Student: Before we look at any changes, here are the two starting sequences, and I'd like to know what the target is.
Target: MNNIDNIQCSVCEQYAIDKVKIKKTNDVIYICEECDRFWINKEDISDFNKAEVFEEYMIERGLSPYWDELEIIEEYI
Starting nanobody: QVQLVESGGGLVQAGGSLRLSCAASGFTVSGNFMAWYRQAPGKEREWVAAITSKGGTPKYADSVKGRFTISRDNAKNTVYLQMNSLKPEDTAVYYCYVVANDVYWGQGTQVTVSA

Backbone model:
Amino acid sequence: MNNIDNIQCSVCEQYAIDKVKIKKTNDVIYICEECDRFWINKEDISDFNKAEVFEEYMIERGLSPYWDELEIIEEYI
Amino acid sequence: QVQLVESGGGLVQAGGSLRLSCAASGFTVSGNFMAWYRQAPGKEREWVAAITSKGGTPKYADSVKGRFTISRDNAKNTVYLQMNSLKPEDTAVYYCYVVANDVYWGQGTQVTVSA
């Protein structure tokens, strides 16, 4: 695992971004494992103002707020 | 520094009621996603209820829907969980949860529901 070469979360500053798919919607997102903030577009990860809260997003849509709703495409991008 | 302090837990008979409080400091409750989670002995922590950062309709897990009500009092910077028609299955440590600049948990308050 190469933390320094990976994309940094602009919210919590950890190098912990995964590319994942929400199973029930097929939407692809980029999510931080440490703080559960996510972005729709990879380019926006450097902008904390565009971050969304995973649990809130899922709950608002009537979906379970657990990571078992996510299919991991690529860890630590 | 964000701090969440839960209170209001205790021992109650099945069918009874409790009101939990989560007093927040270091942020305002009206601007952040806040939720209650619970953890029973030997089980994973599970989501119970939430108020969104946008102030929309509160959301509930299916197991508590119709029995529990989450609310907030912005003047007191406090979130509440009104728990009615309590069942032994509701026995758990209840945690307040916020996503602000990071994820924060309270220390928890024990709820025990006896048959």
């Amino acid at each position: 695992m190469n933390n320094i070469d990976n994309i940094q979360c602009s919210v919590c500053e950890q190098y912990a971004i995964d590319k994942v798919k929400i199973k029930k919607t097929n939407d692809v997102i980029y999510i931080c494992e440490e703080c559960d903030r996510f972005w729709i577009n990879k380019e926006d990860i450097s902008d904390f103002n565009k971050a969304e809260v995973f649990e809130e997003y899922m709950i608002e849509r009537g979906l379970s707020p657990y990571w078992d709703e996510l299919e991991i495409i690529e860890e630590y991008i | 520094q964000v701090q969440l302090v839960e209170s209001g837990g205790g021992l109650v008979q099945a069918g009874g009621s409790l009101r939990l409080s989560c007093a927040a400091s270091g942020f305002t409750v009206s601007g952040n996603f806040m939720a209650w989670y619970r953890q029973a002995p030997g089980k994973e922590r599970e989501w119970v209820a939430a108020i969104t950062s946008k102030g929309g309709t509160p959301k509930y897990a299916d197991s508590v829907k119709g029995r529990f009500t989450i609310s907030r009092d912005n003047a007191k910077n406090t979130v509440y969980l009104q728990m009615n028609s309590l069942k032994p299955e509701d026995t758990a440590v209840y945690y307040c949860y916020v996503v602000a600049n990071d994820v924060y948990w309270g220390q928890g308050t024990q709820v025990t529901v006896s048959a």

Tutor: The target is a transcription factor zinc-finger domain-containing protein from Clostridium, and the sequence may be only one domain of it. The binder is a nanobody, a single antibody domain. Residues are numbered sequentially along each chain. The structures and binding effects we discuss all come from computation; none was measured in a laboratory.

Student: What does the target's site look like?

Tutor: It is rich in acid: Glu33, Glu34, Asp36, Glu52, Glu55, Glu56 and Glu60. Among these sit one basic residue, Arg37, and greasy ones such as Val53, Ile59 and Pro65. In the starting model, the binder's Phe33 (CDR1) lies against Glu55, Glu56 and Ile59. Trp47 (framework) rests on Ile59 and Pro65, and its backbone hydrogen-bonds to Tyr66. Ala50 and Lys59 (CDR2) also cover Ile59, while Thr52 and Ser53 (CDR2) meet Glu56. In CDR3, Tyr97 hydrogen-bonds to Glu55, Val99 covers Val53, and the backbone of Ala100 hydrogen-bonds to Arg37.

Student: Take F33M in CDR1 with S53K in CDR2. In which direction does the pair push binding?

Tutor: Downward, by prediction, so the starting design remains the parent sequence. Phe33 covers Glu55, Glu56 and Ile59, and Ser53 hydrogen-bonds to Glu56 through both backbone and side chain. The variant's complex isn't modelled with confidence, so its new contacts can't be read. Methionine lacks phenylalanine's flat ring, which may matter. A lysine near Glu56 looks reasonable on charge, so the contacts don't settle which substitution hurts.

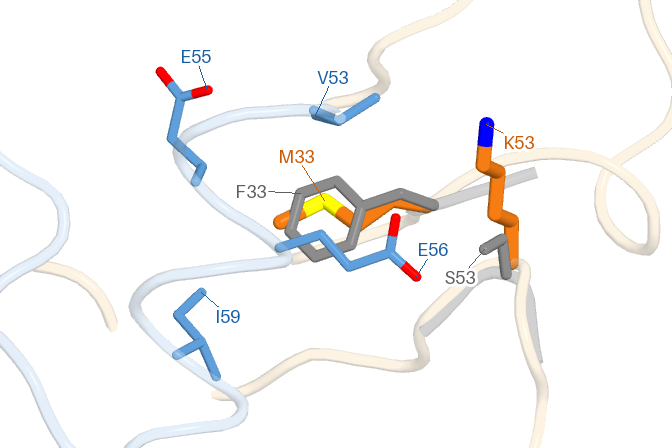
Close-up of F33M and S53K beside the target's Val53, Glu55, Glu56 and Ile59, with old side chains gray, new ones orange and target residues blue. Throughout, dashed lines are the polar contacts of just the one model drawn; the discussion ignores those that don't recur across predictions.

Student: Would A50S in CDR2, with A100V and N101D in CDR3, be considered an affinity-maturing change?

Tutor: No, it is predicted to erode affinity, and the parent sequence stands. Ala50 sits on Ile59, the backbone of Ala100 hydrogen-bonds to Arg37, and Asn101 only grazes Arg37. No reliable placement emerges for the variant. An aspartate near Arg37 ought to suit it by charge, so the contacts don't explain the loss, and the three substitutions can't be separated.

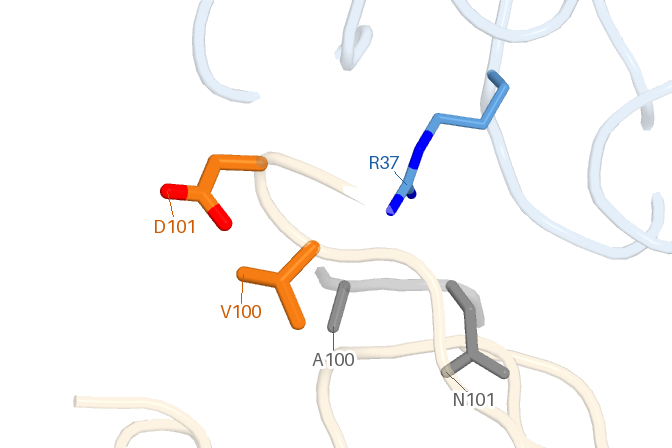
Close-up of A100V and N101D beside the target's Arg37.

Student: Say we engineered S53E in CDR2 and V103K in CDR3 into the binder. Gain, loss, or no real change in binding?

Tutor: A gain, according to the model, and this variant becomes the parent sequence. Glu53 gives up the serine's hydrogen bonds to Glu56 and sits near that like charge, but forms a salt bridge with Arg37. Val103 had no steady contact; Lys103 forms a salt bridge with Asp36, covers Asp36 and Cys35, and its side chain hydrogen-bonds to the backbone of Glu33. Phe33 also reaches Val53, and Tyr97 now lies against Glu55, while Thr52 loses Glu60. Pairing opposite charges at both positions is a likely reason, though the two were never tested apart.

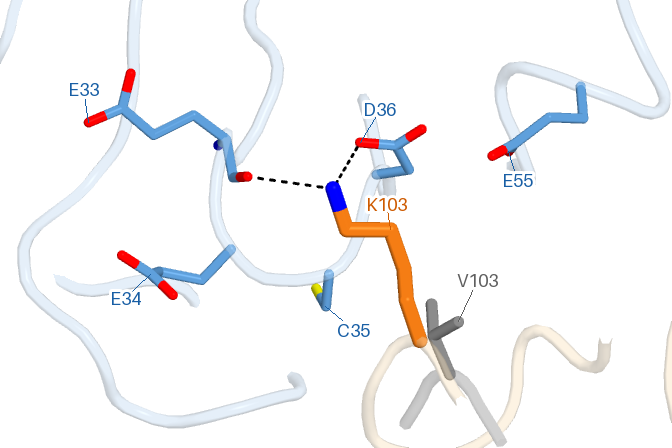
Close-up of V103K beside the target's Glu33, Glu34, Cys35, Asp36 and Glu55.

Student: Next, A50E in CDR2 and Y97R in CDR3. Is this pair likely to be harmful to binding?

Tutor: Yes, severely harmful in the prediction, so the parent sequence is kept. Ala50 now only brushes Ile59, whereas Tyr97 both hydrogen-bonds to Glu55 and lies against it. The variant's pose is too uncertain to show replacement contacts. Arginine's charge is opposite to that of Glu55, yet that doesn't rescue the design. Perhaps the lost aromatic ring matters more, although A50E could share the blame.

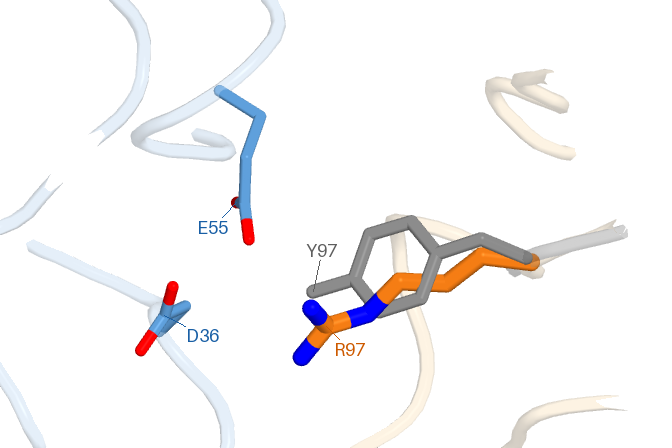
Close-up of Y97R beside the target's Asp36 and Glu55, with the variant laid onto the earlier design's pose.

Student: I'd welcome your opinion on N32W in CDR1, E53H in CDR2 and Y97G in CDR3. Do they push the affinity of the binder up or down?

Tutor: Down, and by a large margin, as computed; nothing is carried forward. Asn32 merely skims Arg37. Glu53 holds the salt bridge with Arg37, and Tyr97 holds Glu55. The model can't place this variant reliably. Glycine has no side chain with which to replace tyrosine's contacts, a plausible part of the loss, but three substitutions arrive together.

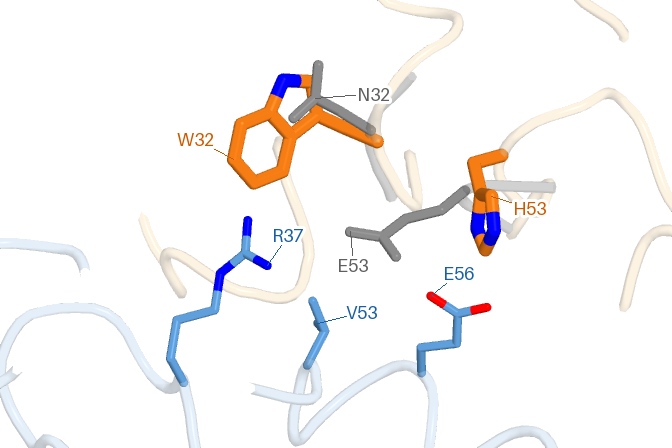
Close-up of N32W and E53H beside the target's Arg37, Val53 and Glu56, with the variant laid onto the earlier design's pose.

Student: Here is a statement: A50I with E53Q, both in CDR2, would impair recognition of the target. True?

Tutor: True, recognition is predicted to be impaired, and the parent sequence stays. Ala50 makes only slight contact with Ile59, while Glu53 pairs with Arg37. No trustworthy pose shows what follows. Glutamine resembles glutamate in size but has no charge, so the salt bridge can't form; that probably contributes. Whether the bulkier isoleucine also hurts is unresolved.

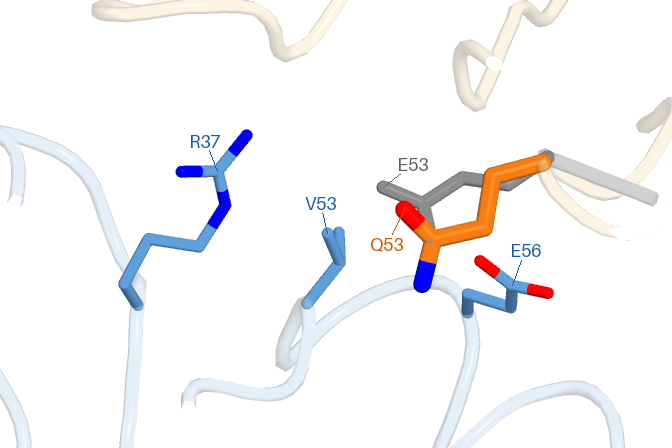
Close-up of E53Q beside the target's Arg37, Val53 and Glu56.

Student: Now F33I in CDR1 and V99A in CDR3. In which direction does that push binding?

Tutor: Sharply downward in the prediction, so the parent sequence is unchanged. Phe33 covers Val53, Glu55, Glu56 and Ile59, and Val99 also rests on Val53. The variant yields no dependable interface. Both replacements are smaller, so less greasy surface is available around Val53, a reasonable explanation for the pair but not for either one alone.

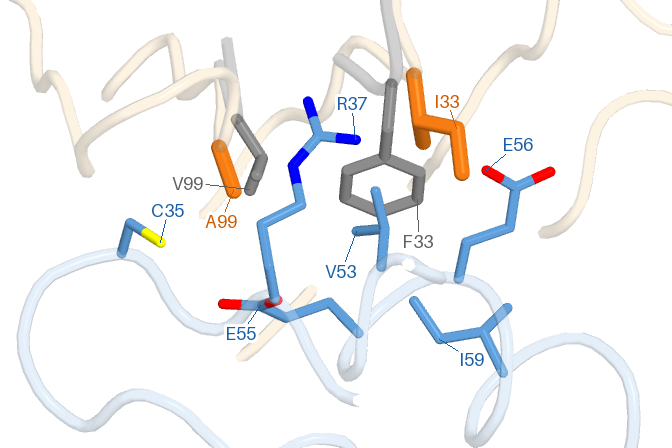
Close-up of F33I and V99A beside the target's Cys35, Arg37, Val53, Glu55, Glu56 and Ile59, with the variant laid onto the earlier design's pose.

Student: Would N32Y in CDR1, E53S in CDR2 and Y97P in CDR3 together be considered an affinity-maturing change?

Tutor: No, they are expected to erode affinity heavily, and the parent sequence holds. Asn32 has only a glancing contact with Arg37. E53S restores the starting serine, which can't form the salt bridge with Arg37, and Y97P removes the aromatic side chain that meets Glu55. Those losses may both contribute, but the uncertain model can't divide the effect among the three.

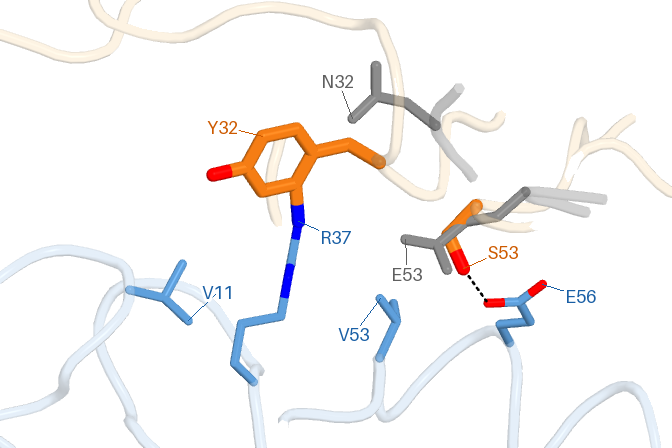
Close-up of N32Y and E53S beside the target's Val11, Arg37, Val53 and Glu56.

Student: Say we engineered N32L in CDR1, with A100H and D102R in CDR3. Gain, loss, or no real change in binding?

Tutor: A gain in the prediction, and this variant is the new parent sequence. The contacts explain little of it. Leu32 has no steady contact. His100 lightly touches Val11 and Arg37, without the backbone hydrogen bond Ala100 made to Arg37. Arg102, like Asp102, just grazes Glu34 and Cys35. Removing a negative charge near Glu34 may help, but credit can't be assigned to any one substitution.

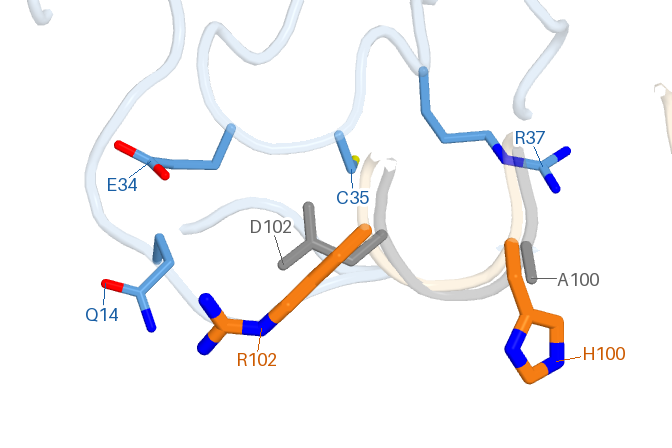
Close-up of A100H and D102R beside the target's Gln14, Glu34, Cys35 and Arg37.

Student: Is T52K with E53N, both in CDR2, likely to be harmful to binding?

Tutor: Yes, very harmful by prediction, so the parent sequence remains. This time the contacts can be read. Thr52 lay on Glu56; Lys52 instead covers Glu60 and forms a salt bridge with it. Asn53 keeps the backbone hydrogen bond to Glu56 but loses the salt bridge with Arg37, having no charge. Nearby, Lys54 loses its salt bridge with Glu52 and its backbone hydrogen bond to Glu56. The new ion pair apparently doesn't repay those losses.

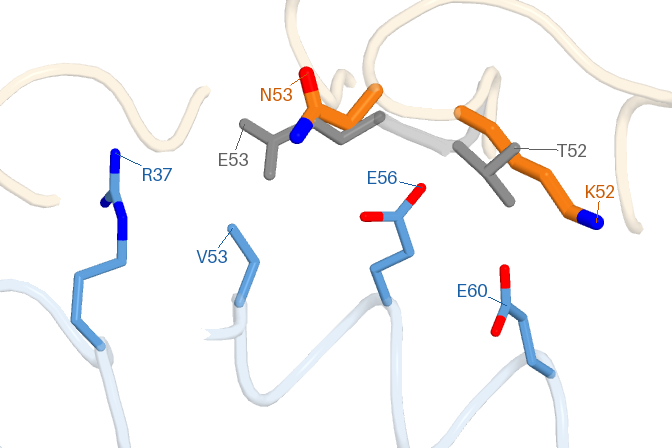
Close-up of T52K and E53N beside the target's Arg37, Val53, Glu56 and Glu60.

Student: What about H100Q and K103R, both in CDR3? I'd welcome your opinion on whether they push the affinity of the binder up or down.

Tutor: Down, as modelled, and neither is adopted. Gln100 brushes Val11 and Arg37 just as His100 did. Arg103 keeps the salt bridge with Asp36 and the side-chain hydrogen bond to the backbone of Glu33, but no longer covers Cys35. That is a small visible difference, so the contacts explain the result only partly. Equal charge evidently doesn't guarantee an equal prediction.

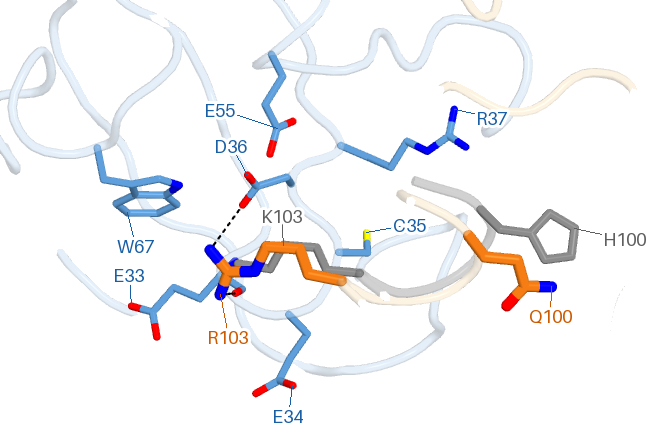
Close-up of H100Q and K103R beside the target's Glu33, Glu34, Cys35, Asp36, Arg37, Glu55 and Trp67.

Student: Another statement: T52N in CDR2, with H100R and K103L in CDR3, would impair recognition of the target. True?

Tutor: True, the prediction has recognition strongly impaired, and the parent sequence survives. Thr52 rests on Glu56, His100 lightly touches Arg37, and Lys103 holds Asp36 and the backbone of Glu33. The variant's arrangement is unresolved. Leucine carries no charge, so it can't keep the salt bridge with Asp36, one likely cost among three simultaneous substitutions.

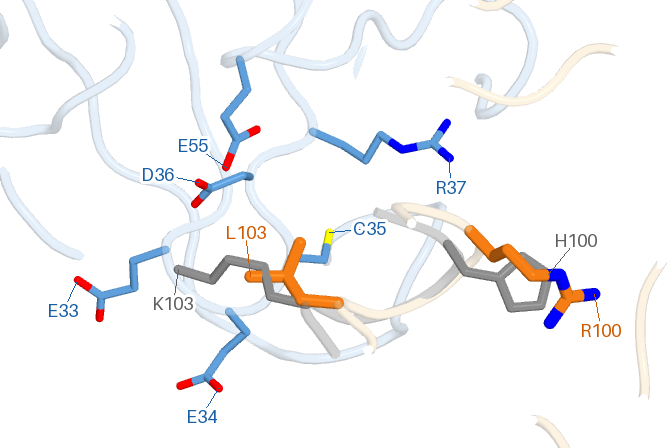
Close-up of H100R and K103L beside the target's Glu33, Glu34, Cys35, Asp36, Arg37 and Glu55.

Student: In which direction do F33P in CDR1 and K59R in CDR2 push binding?

Tutor: Steeply downward, by prediction; the parent sequence is retained. Phe33 spans Val53, Glu55, Glu56 and Ile59, and Lys59 also covers Ile59. The model offers no settled pose. Proline is smaller and has no aromatic ring, so poorer coverage is a fair inference. Arginine preserves lysine's charge, but its own effect remains unknown.

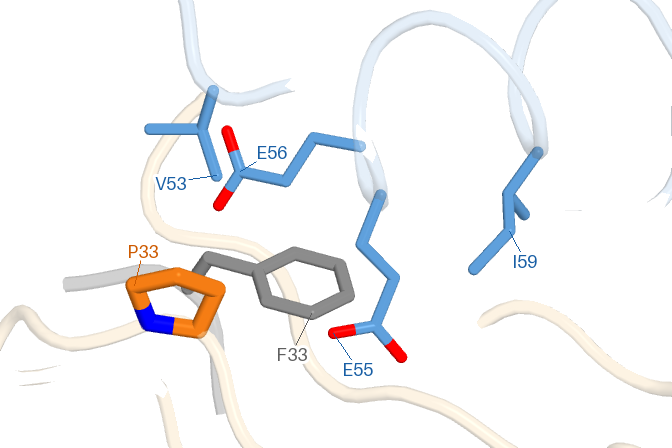
Close-up of F33P beside the target's Val53, Glu55, Glu56 and Ile59.

Student: Would K59L in CDR2 with V99R in CDR3 be considered an affinity-maturing change?

Tutor: No, it is predicted to erode affinity greatly, so the parent sequence stays. Leu59 still covers Ile59. Arg99 keeps contact with Val53, covers Asp36, forms a salt bridge with Glu55, and hydrogen-bonds through its side chain to the backbones of Cys35 and Asp36. However, Val99's backbone hydrogen bond to Arg37 disappears, Phe33 loses Ile59, and Lys103 loses Cys35 and the backbone of Glu33. Arg99 also sits near Arg37, where like charges repel, a possible reason the added contacts don't pay.

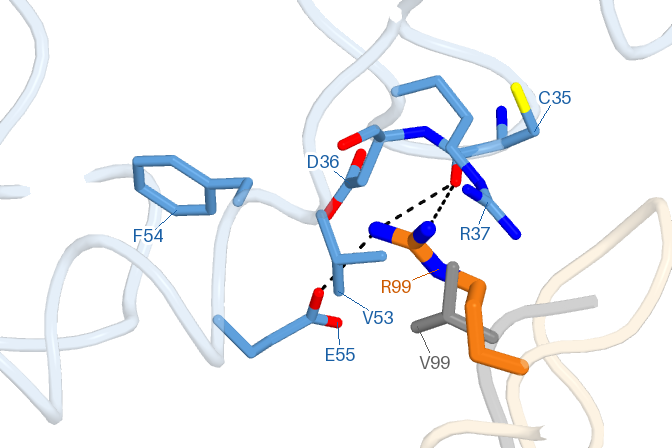
Close-up of V99R beside the target's Cys35, Asp36, Arg37, Val53, Phe54 and Glu55.

Student: Say we engineered T52Y in CDR2, with V99A and K103H in CDR3. Gain, loss, or no real change in binding?

Tutor: A large loss in the prediction, with nothing carried forward. Thr52 lies on Glu56, Val99 on Val53, and Lys103 pairs with Asp36. What replaces those contacts is unclear. Histidine is usually mostly uncharged near neutral pH, so it is a weaker partner for Asp36; that may contribute, alongside the larger residue at 52 and the smaller one at 99.

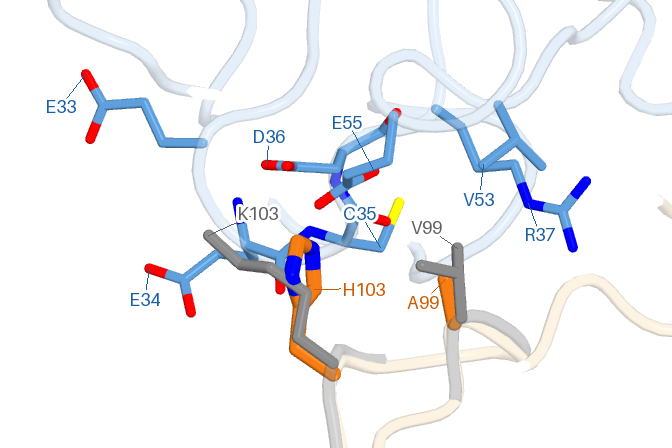
Close-up of V99A and K103H beside the target's Glu33, Glu34, Cys35, Asp36, Arg37, Val53 and Glu55, with the variant laid onto the earlier design's pose.

Student: Is G56N in CDR2 with R102G in CDR3 likely to be harmful to binding?

Tutor: No, likely beneficial by prediction, and this variant becomes the parent sequence. Neither Gly56 nor Asn56 has a steady contact, and Gly102 grazes Glu34 and Cys35 much as Arg102 did. The one visible gain is indirect: Val99 now also lies against Arg37. The contacts don't really account for the improvement, or show which substitution brings it.

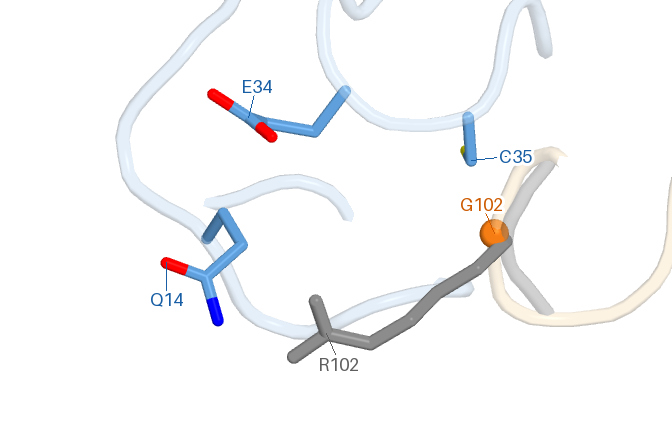
Close-up of R102G beside the target's Gln14, Glu34 and Cys35.

Student: And A50N and E53W in CDR2, with V99D in CDR3? Do they push the affinity of the binder up or down?

Tutor: Down, and far down, in the prediction; the parent sequence is kept. Ala50 barely meets Ile59, Glu53 pairs with Arg37, and Val99 covers Val53 and Arg37. No firm pose shows the new contacts. Tryptophan can't supply glutamate's negative charge, and that likely costs something, but the other two substitutions may cost as much.

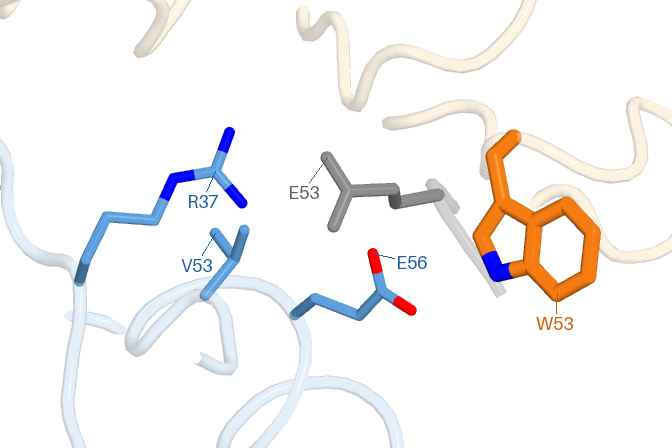
Close-up of E53W beside the target's Arg37, Val53 and Glu56, with the variant laid onto the earlier design's pose.

Student: So which sequence is the overall best?

Tutor: The parent sequence formed by G56N and R102G. Relative to the start, it carries N32L, S53E, G56N, A100H, D102G and V103K. It is predicted to bind far better than the starting design, with a confidently modelled interface, though whether it really binds is unknown.
Final nanobody: QVQLVESGGGLVQAGGSLRLSCAASGFTVSGLFMAWYRQAPGKEREWVAAITEKGNTPKYADSVKGRFTISRDNAKNTVYLQMNSLKPEDTAVYYCYVVHNGKYWGQGTQVTVSA

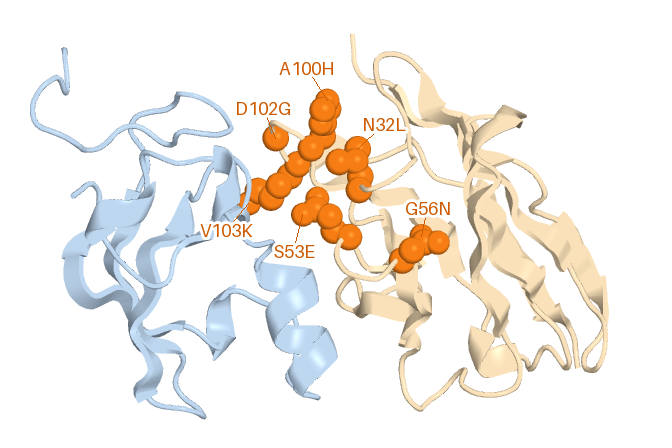
The whole final complex, with the target pale blue, the binder pale orange, and the side chains that differ from the start shown as orange spheres.

Student: What, then, does this target want from a binder?

Tutor: The predictions favor matching three features. First, the greasy patch around Val53 and Ile59 favors Phe33, Trp47 and Val99. Methionine, isoleucine and proline at 33 all accompany losses, as do alanine, arginine and aspartate at 99. Trp47 was never varied.

Second, charges should be paired. A negative side chain at 53 suits Arg37: glutamate arrives with a gain, and every later replacement, none of them acidic, comes with a loss. A long, positive side chain at 103 suits Asp36, with lysine favored over the arginine, leucine and histidine variants. Lys54 also pairs with Glu52 in the final model.

Third, Tyr97 appears valuable against Glu55, since arginine, glycine and proline there all accompany large losses. Keeping Ala50, Thr52 and Lys59 is also the safer choice, as no variant changing them improves.

Avoid shrinking the greasy contacts, placing a positive charge beside Arg37, or trading an established contact for a new salt bridge on the assumption that it will pay. Treat positions 32, 56, 100 and 102 cautiously: their favored residues came in groups, and the contacts explain them poorly. Nearly all these lessons rest on combined substitutions, so testing them singly would be the natural next step.